Student: The target is a DUF305 domain-containing protein from Falsirhodobacter sp. alg1: MLIKKTTLAAVMTVLVASPVVAQSSMEHSGHMQGSMADHMDVMQTMMHSMDHLPSTGNADADFLLMMIPHHQSAIDMAKVELEQGEDPETREMAEKIISAQQDEITGMKAMLDRLGFEAPE

The starting nanobody, numbered sequentially, is: QVQLVESGGGLVQAGGSLRLSCAASGFTSDYYVVYWYRQAPGKEREWVAAISMRKGIKRYADSVKGRFTISRDNAKNTVYLQMNSLKPEDTAVYYCNVIDLSDPYSINKYWGQGTQVTVSA

This is the structural model for those sequences.
Amino acid sequence: MLIKKTTLAAVMTVLVASPVVAQSSMEHSGHMQGSMADHMDVMQTMMHSMDHLPSTGNADADFLLMMIPHHQSAIDMAKVELEQGEDPETREMAEKIISAQQDEITGMKAMLDRLGFEAPE
Amino acid sequence: QVQLVESGGGLVQAGGSLRLSCAASGFTSDYYVVYWYRQAPGKEREWVAAISMRKGIKRYADSVKGRFTISRDNAKNTVYLQMNSLKPEDTAVYYCNVIDLSDPYSINKYWGQGTQVTVSA
């Protein structure tokens, strides 16, 4: 449970004003174009989700808490392919990734619940 | 409930034009992709074109580039396929297919009934 971190965006807005942080972000974004930039945005969202996960002291729970956002990012990258791809075989792979990893997320959330831990959103 | 209504098929001479429509209803947002497929007698179904409704990203199969144009009207949740310079090999049943990117279980779920396009020599 990411416990509704609705205020996180406000903190990041302040940090974006920093000259050093803004320069690094601009240089990175300036080299990414097309769908690759969209894939990198998905990866950044995943990393932010993982930064807020608790350390539980339980190896099974730690694995599940990390794997859920990992799977969600793969699903989100596959959506980029469905929007922009022109190769039918690659789009079929993206469809399979979405279906399989959504089912796995559902299962991993159920495992966290059984173990007594709250799943992230 | 999601519904797709296709229209615009018919008989046309080679070199002629047709405009297909796919009207979609029941979506709560514009976060979906519309695909056109076609299937000629005795052949496998093949992808023709796609458009993402939110971003307007257009994609075409090589066999139709420069002849077909896909477009959208988000206010009507309708996608159009303008088919110019039609050839006898364009003869097929044309299907629209929708994937709702907010619903991972929408893959292969929403298909129109198909509209026949016949191009005579």

Where does it sit?

Tutor: On a mostly helical surface around the target's K79, L82, E83, R91 and E95, and the loop carrying E86. Every structure and binding effect here is computed, not measured.

Student: The first step swaps the binder's R to N at position 59 and L to N at position 101. R59, in CDR2, hydrogen-bonds to the target's Q84 backbone and touches E86. L101, in CDR3, lies against K79, L82 and E83.

Tutor: The pair is predicted to be severely damaging, leaving no reliable pose. Either swap could be responsible.

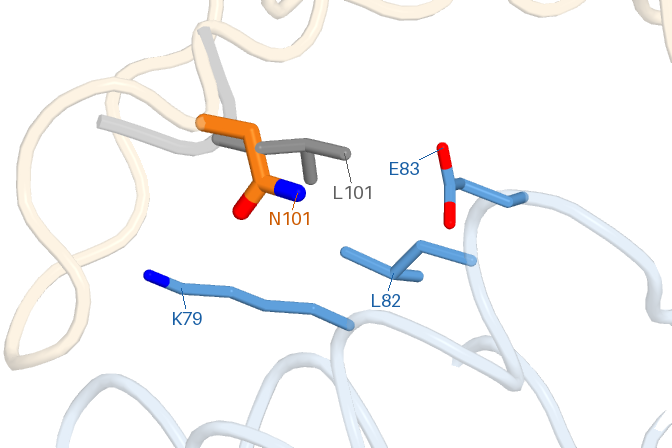
L to N at 101, overlaid on the earlier pose near K79, L82 and E83, with the old side chain gray, the new orange and target residues blue. Each close-up shows one of several predicted models, with close polar atoms joined by dashes; some don't hold up in repeat predictions, and the text doesn't count them.

Student: What about Y to L at position 31, which grazes the target's K79 and E83, with L to P at position 101?

Tutor: Far inferior by the score, with no dependable placement. Proline cannot donate a backbone hydrogen bond, which may disrupt L101's link to K79, but the swaps aren't separated.

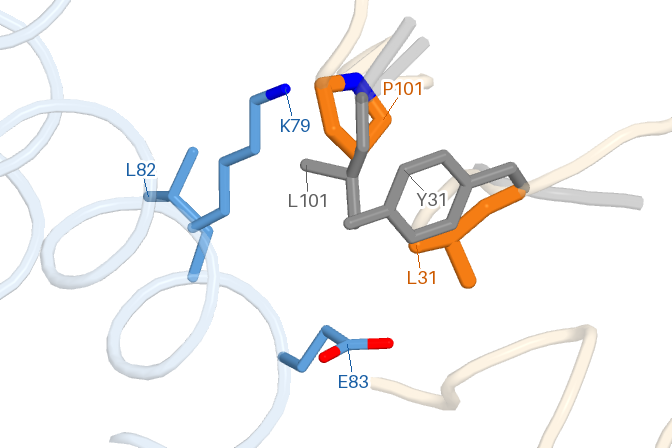
Y to L at 31 and L to P at 101, overlaid on the earlier pose near K79, L82 and E83.

Student: And V to K at position 33? This CDR1 valine rests against the target's E83.

Tutor: It is predicted to be very damaging, and docking becomes uncertain. Despite the attractive charge, lysine may be too long here.

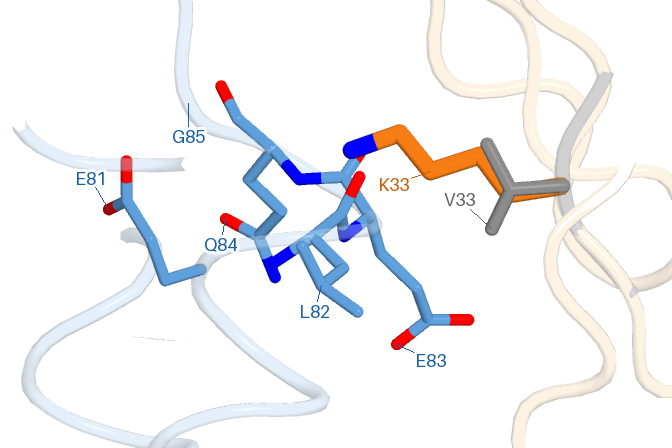
V to K at 33, overlaid on the earlier pose near L82, E83 and Q84.

Student: Y to M at position 35? The tyrosine hydrogen-bonds to the target's L82 backbone and leans on R91.

Tutor: By the score it is much inferior, without a trustworthy pose. Methionine lacks both hydroxyl and ring, which probably serve those contacts.

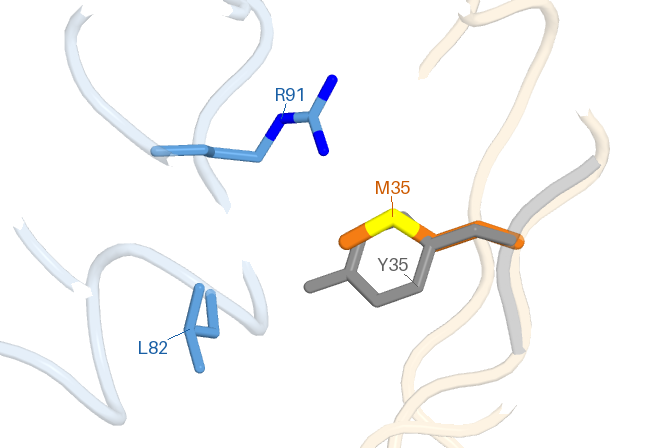
Y to M at 35, overlaid on the earlier pose near L82 and R91.

Student: Take K to R at position 55 with Y to L at position 105. K55 forms salt bridges with the target's D38 and E83, while Y105 touches its Q102 and hydrogen-bonds to its D103.

Tutor: This is predicted to be advantageous and becomes the working design. R55 keeps the D38 bridge, L105 has no stable contact, and the binder's P104 gains I98. The contacts don't explain the gain or single out either swap.

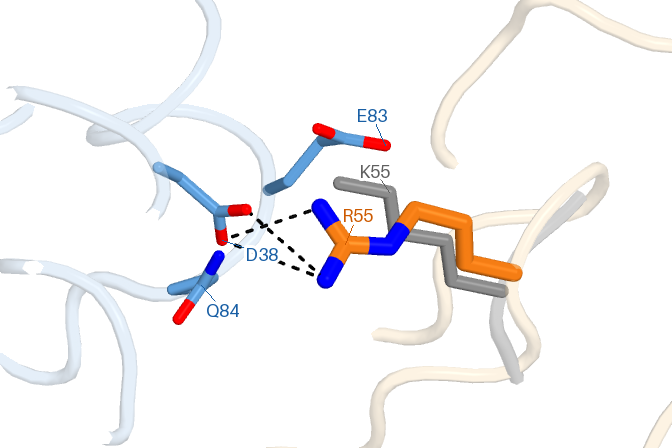
K to R at 55, near D38, E83 and Q84.

Student: How about V to W at position 33, against the target's E83?

Tutor: Far inferior by the score, with no convincing pose. Lysine and tryptophan are both larger than valine, suggesting that space is tight.

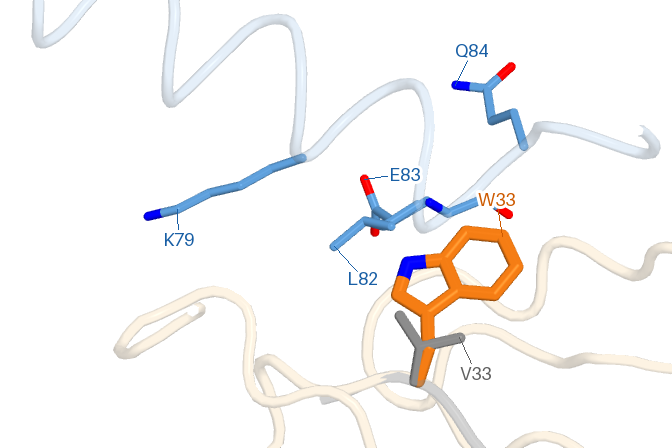
V to W at 33, overlaid on the earlier pose near K79, L82 and E83.

Student: I to R at position 57, where CDR2 meets the target's Q84?

Tutor: The swap is predicted to be heavily damaging, and no clear pose emerges. Acidic residues lie nearby, but compact nonpolar packing seems to matter more.

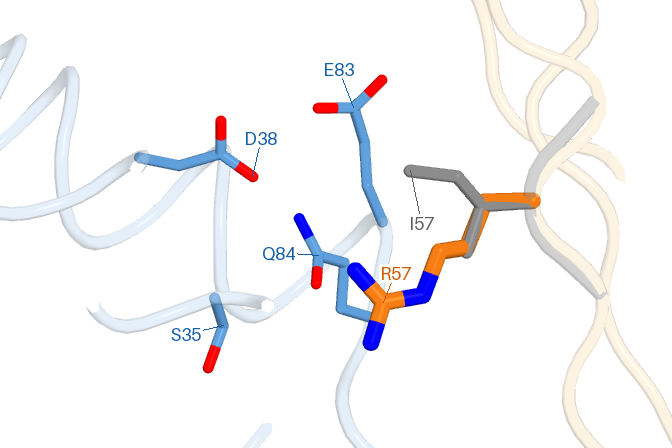
I to R at 57, overlaid on the earlier pose near D38, E83 and Q84.

Student: Suppose we pair Y to N at position 31 with I to W at position 107. Y31 brushes the target's K79, and I107 sits against E95 and I98.

Tutor: Together they are much inferior by the score, and placement is unreliable. Tryptophan might crowd the helix, though losing Y31 could also matter.

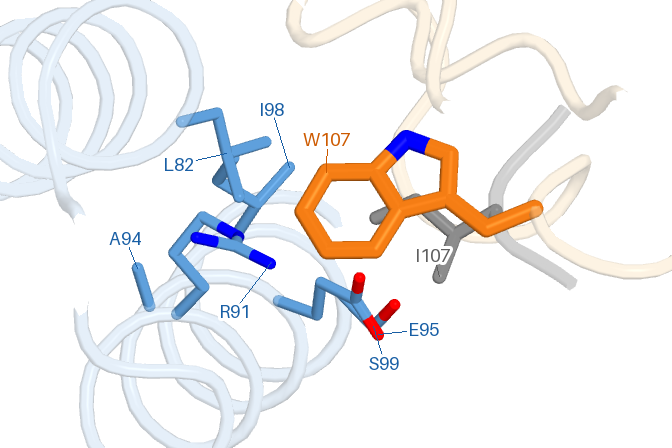
I to W at 107, overlaid on the earlier pose near L82, E95 and I98.

Student: I to L at position 99? That isoleucine touches the target's L82 and E95.

Tutor: Even this is predicted to be severely damaging, with no dependable pose. The size is unchanged, so isoleucine's branching may help shape CDR3.

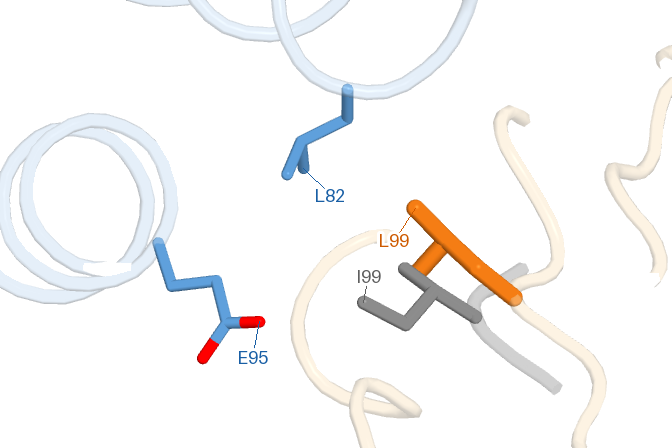
I to L at 99, near L82 and E95.

Student: What of R to N at position 59 alone, beside the target's Q84 and E86?

Tutor: It is far inferior by the score, again without a reliable pose. Asparagine probably lacks the reach and charge for this acidic loop. This could account for the first step, leaving asparagine at 101 unjudged.

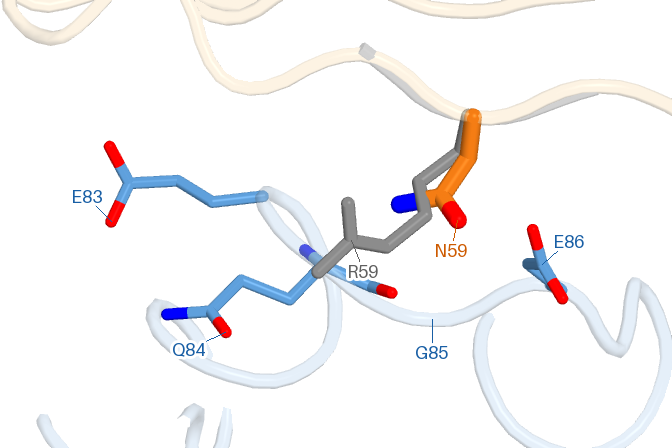
R to N at 59, overlaid on the earlier pose near Q84, G85 and E86.

Student: S to G at position 106? The serine has no lasting target contact.

Tutor: Superior by the score, so it joins the working design. The backbones of the binder's G106 and D103 now hydrogen-bond to the target's K79, and that of P104 to Q72. I107 gains L82, while P104 leaves I98 and Q102, and I99 leaves E95. Glycine's flexibility plausibly lets CDR3 resettle.

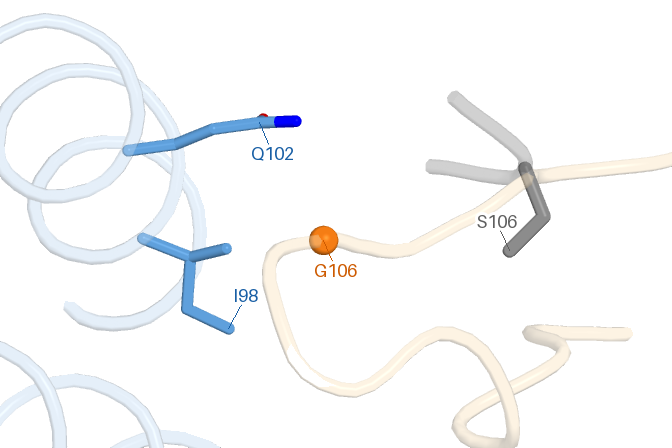
S to G at 106, with the old binder overlaid on the new pose near I98 and Q102.

Student: Consider D to E at position 103 with K to V at position 109. The binder's D103 bonds to K79 through its backbone, and its K109 forms a salt bridge with E95.

Tutor: The combination is predicted to be strongly damaging. E103 keeps its bond, but V109 loses E95, the pose shifts, and P104's bond to Q72 disappears. The lost bridge is a plausible cause, though it isn't isolated.

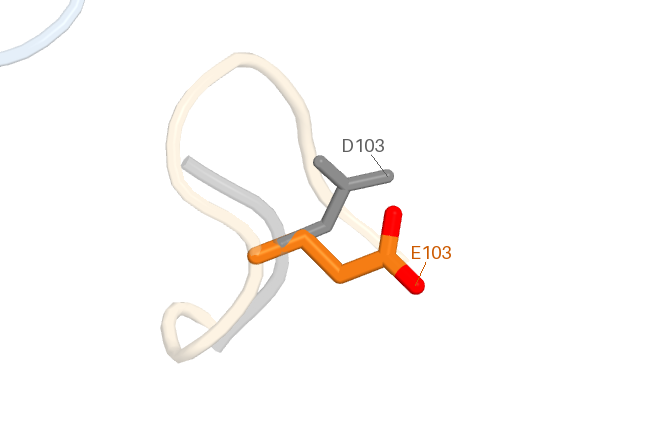
D to E at 103, with no target residue close enough to draw.

Student: P to K at position 104, whose backbone bonds to the target's Q72?

Tutor: That is predicted to be advantageous, and the working design takes it. K104 keeps the bond, packs against Q72, and adds hydrogen bonds from its backbone to K79 and to the backbone of the target's E121. A freer backbone and longer side chain probably both help.

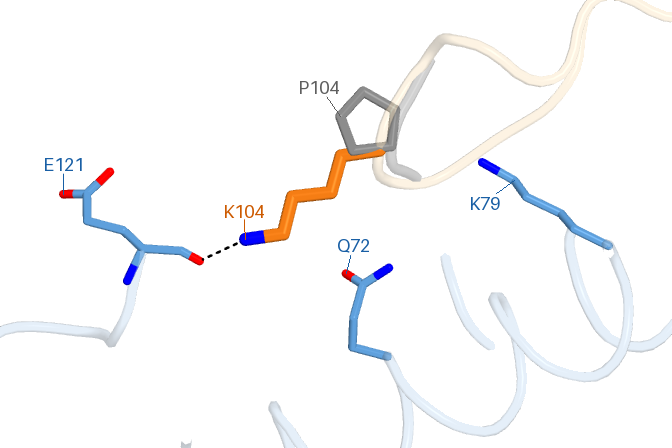
P to K at 104, near Q72, K79 and E121.

Student: L to P at position 105? By now this leucine touches the target's Q102 and I105.

Tutor: By the score, far inferior. Proline retains only Q102, and although I107 gains I98, K104 loses its backbone bonds to Q72 and K79. The rigid ring likely distorts the loop.

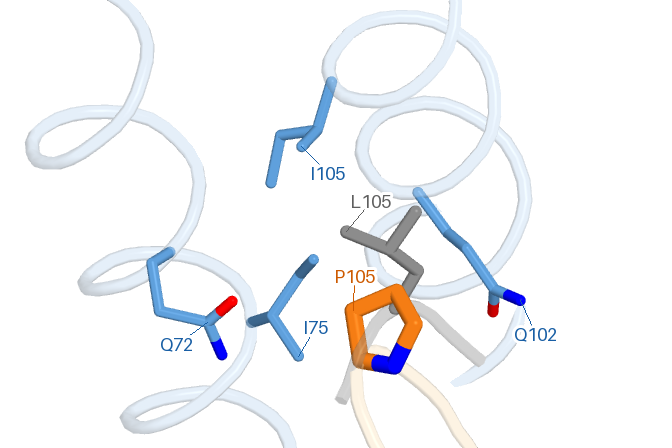
L to P at 105, near Q72, Q102 and I105.

Student: And L to Y at position 101 with K to R at position 104? L101 contacts the target's K79 and L82, and K104 reaches Q72, K79 and E121.

Tutor: The pair is predicted to be very damaging. Y101 hydrogen-bonds to E83 but loses L82 and the backbone bond to K79. R104 keeps lysine's contacts but approaches the target's positively charged K109. Either could hurt.

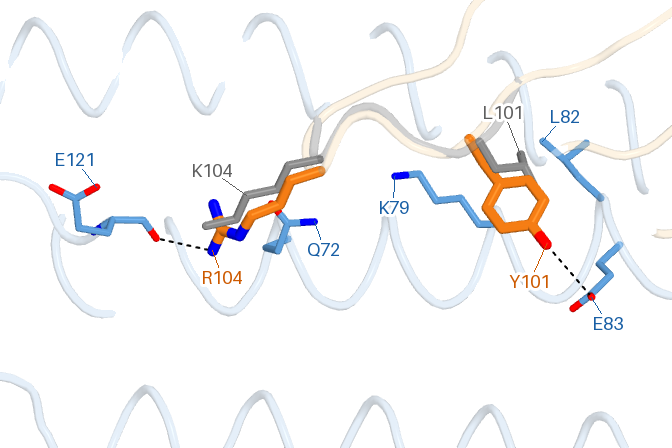
L to Y at 101 and K to R at 104, near Q72, K79, L82, E83 and E121.

Student: Which design comes out best?

Tutor: The one carrying R55, K104, L105 and G106. It is far superior to the start by the score, with a moderately confident predicted interface: QVQLVESGGGLVQAGGSLRLSCAASGFTSDYYVVYWYRQAPGKEREWVAAISMRRGIKRYADSVKGRFTISRDNAKNTVYLQMNSLKPEDTAVYYCNVIDLSDKLGINKYWGQGTQVTVSA

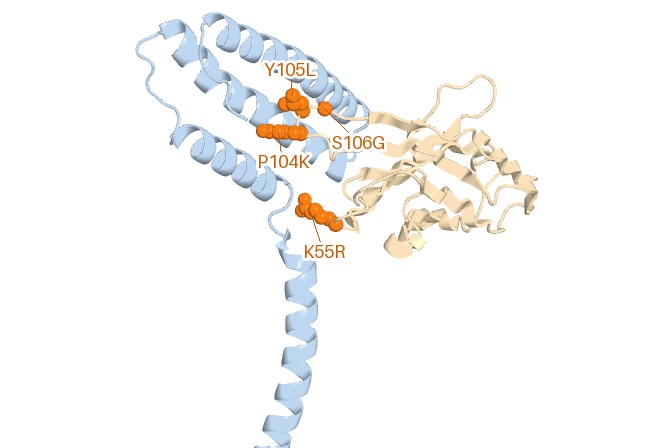
The final complex, with the target pale blue, the binder pale orange and changed side chains as orange spheres.

Student: So what does this target want?

Tutor: The predictions favor compact nonpolar residues at binder positions 33 and 57 against E83 and Q84, tyrosine at 35 for L82 and R91, arginine at 59 for the E86 loop, and isoleucine at 99. In CDR3 they favor lysine at 104 and glycine at 106, letting the backbone engage Q72 and K79. Less certainly, they support positive charges at 55 and 109, facing D38 and E95, and aliphatic side chains at 101, 105 and 107. They argue against bulk at 33, proline at 104 or 105, and adding a positive charge merely because an acid is nearby.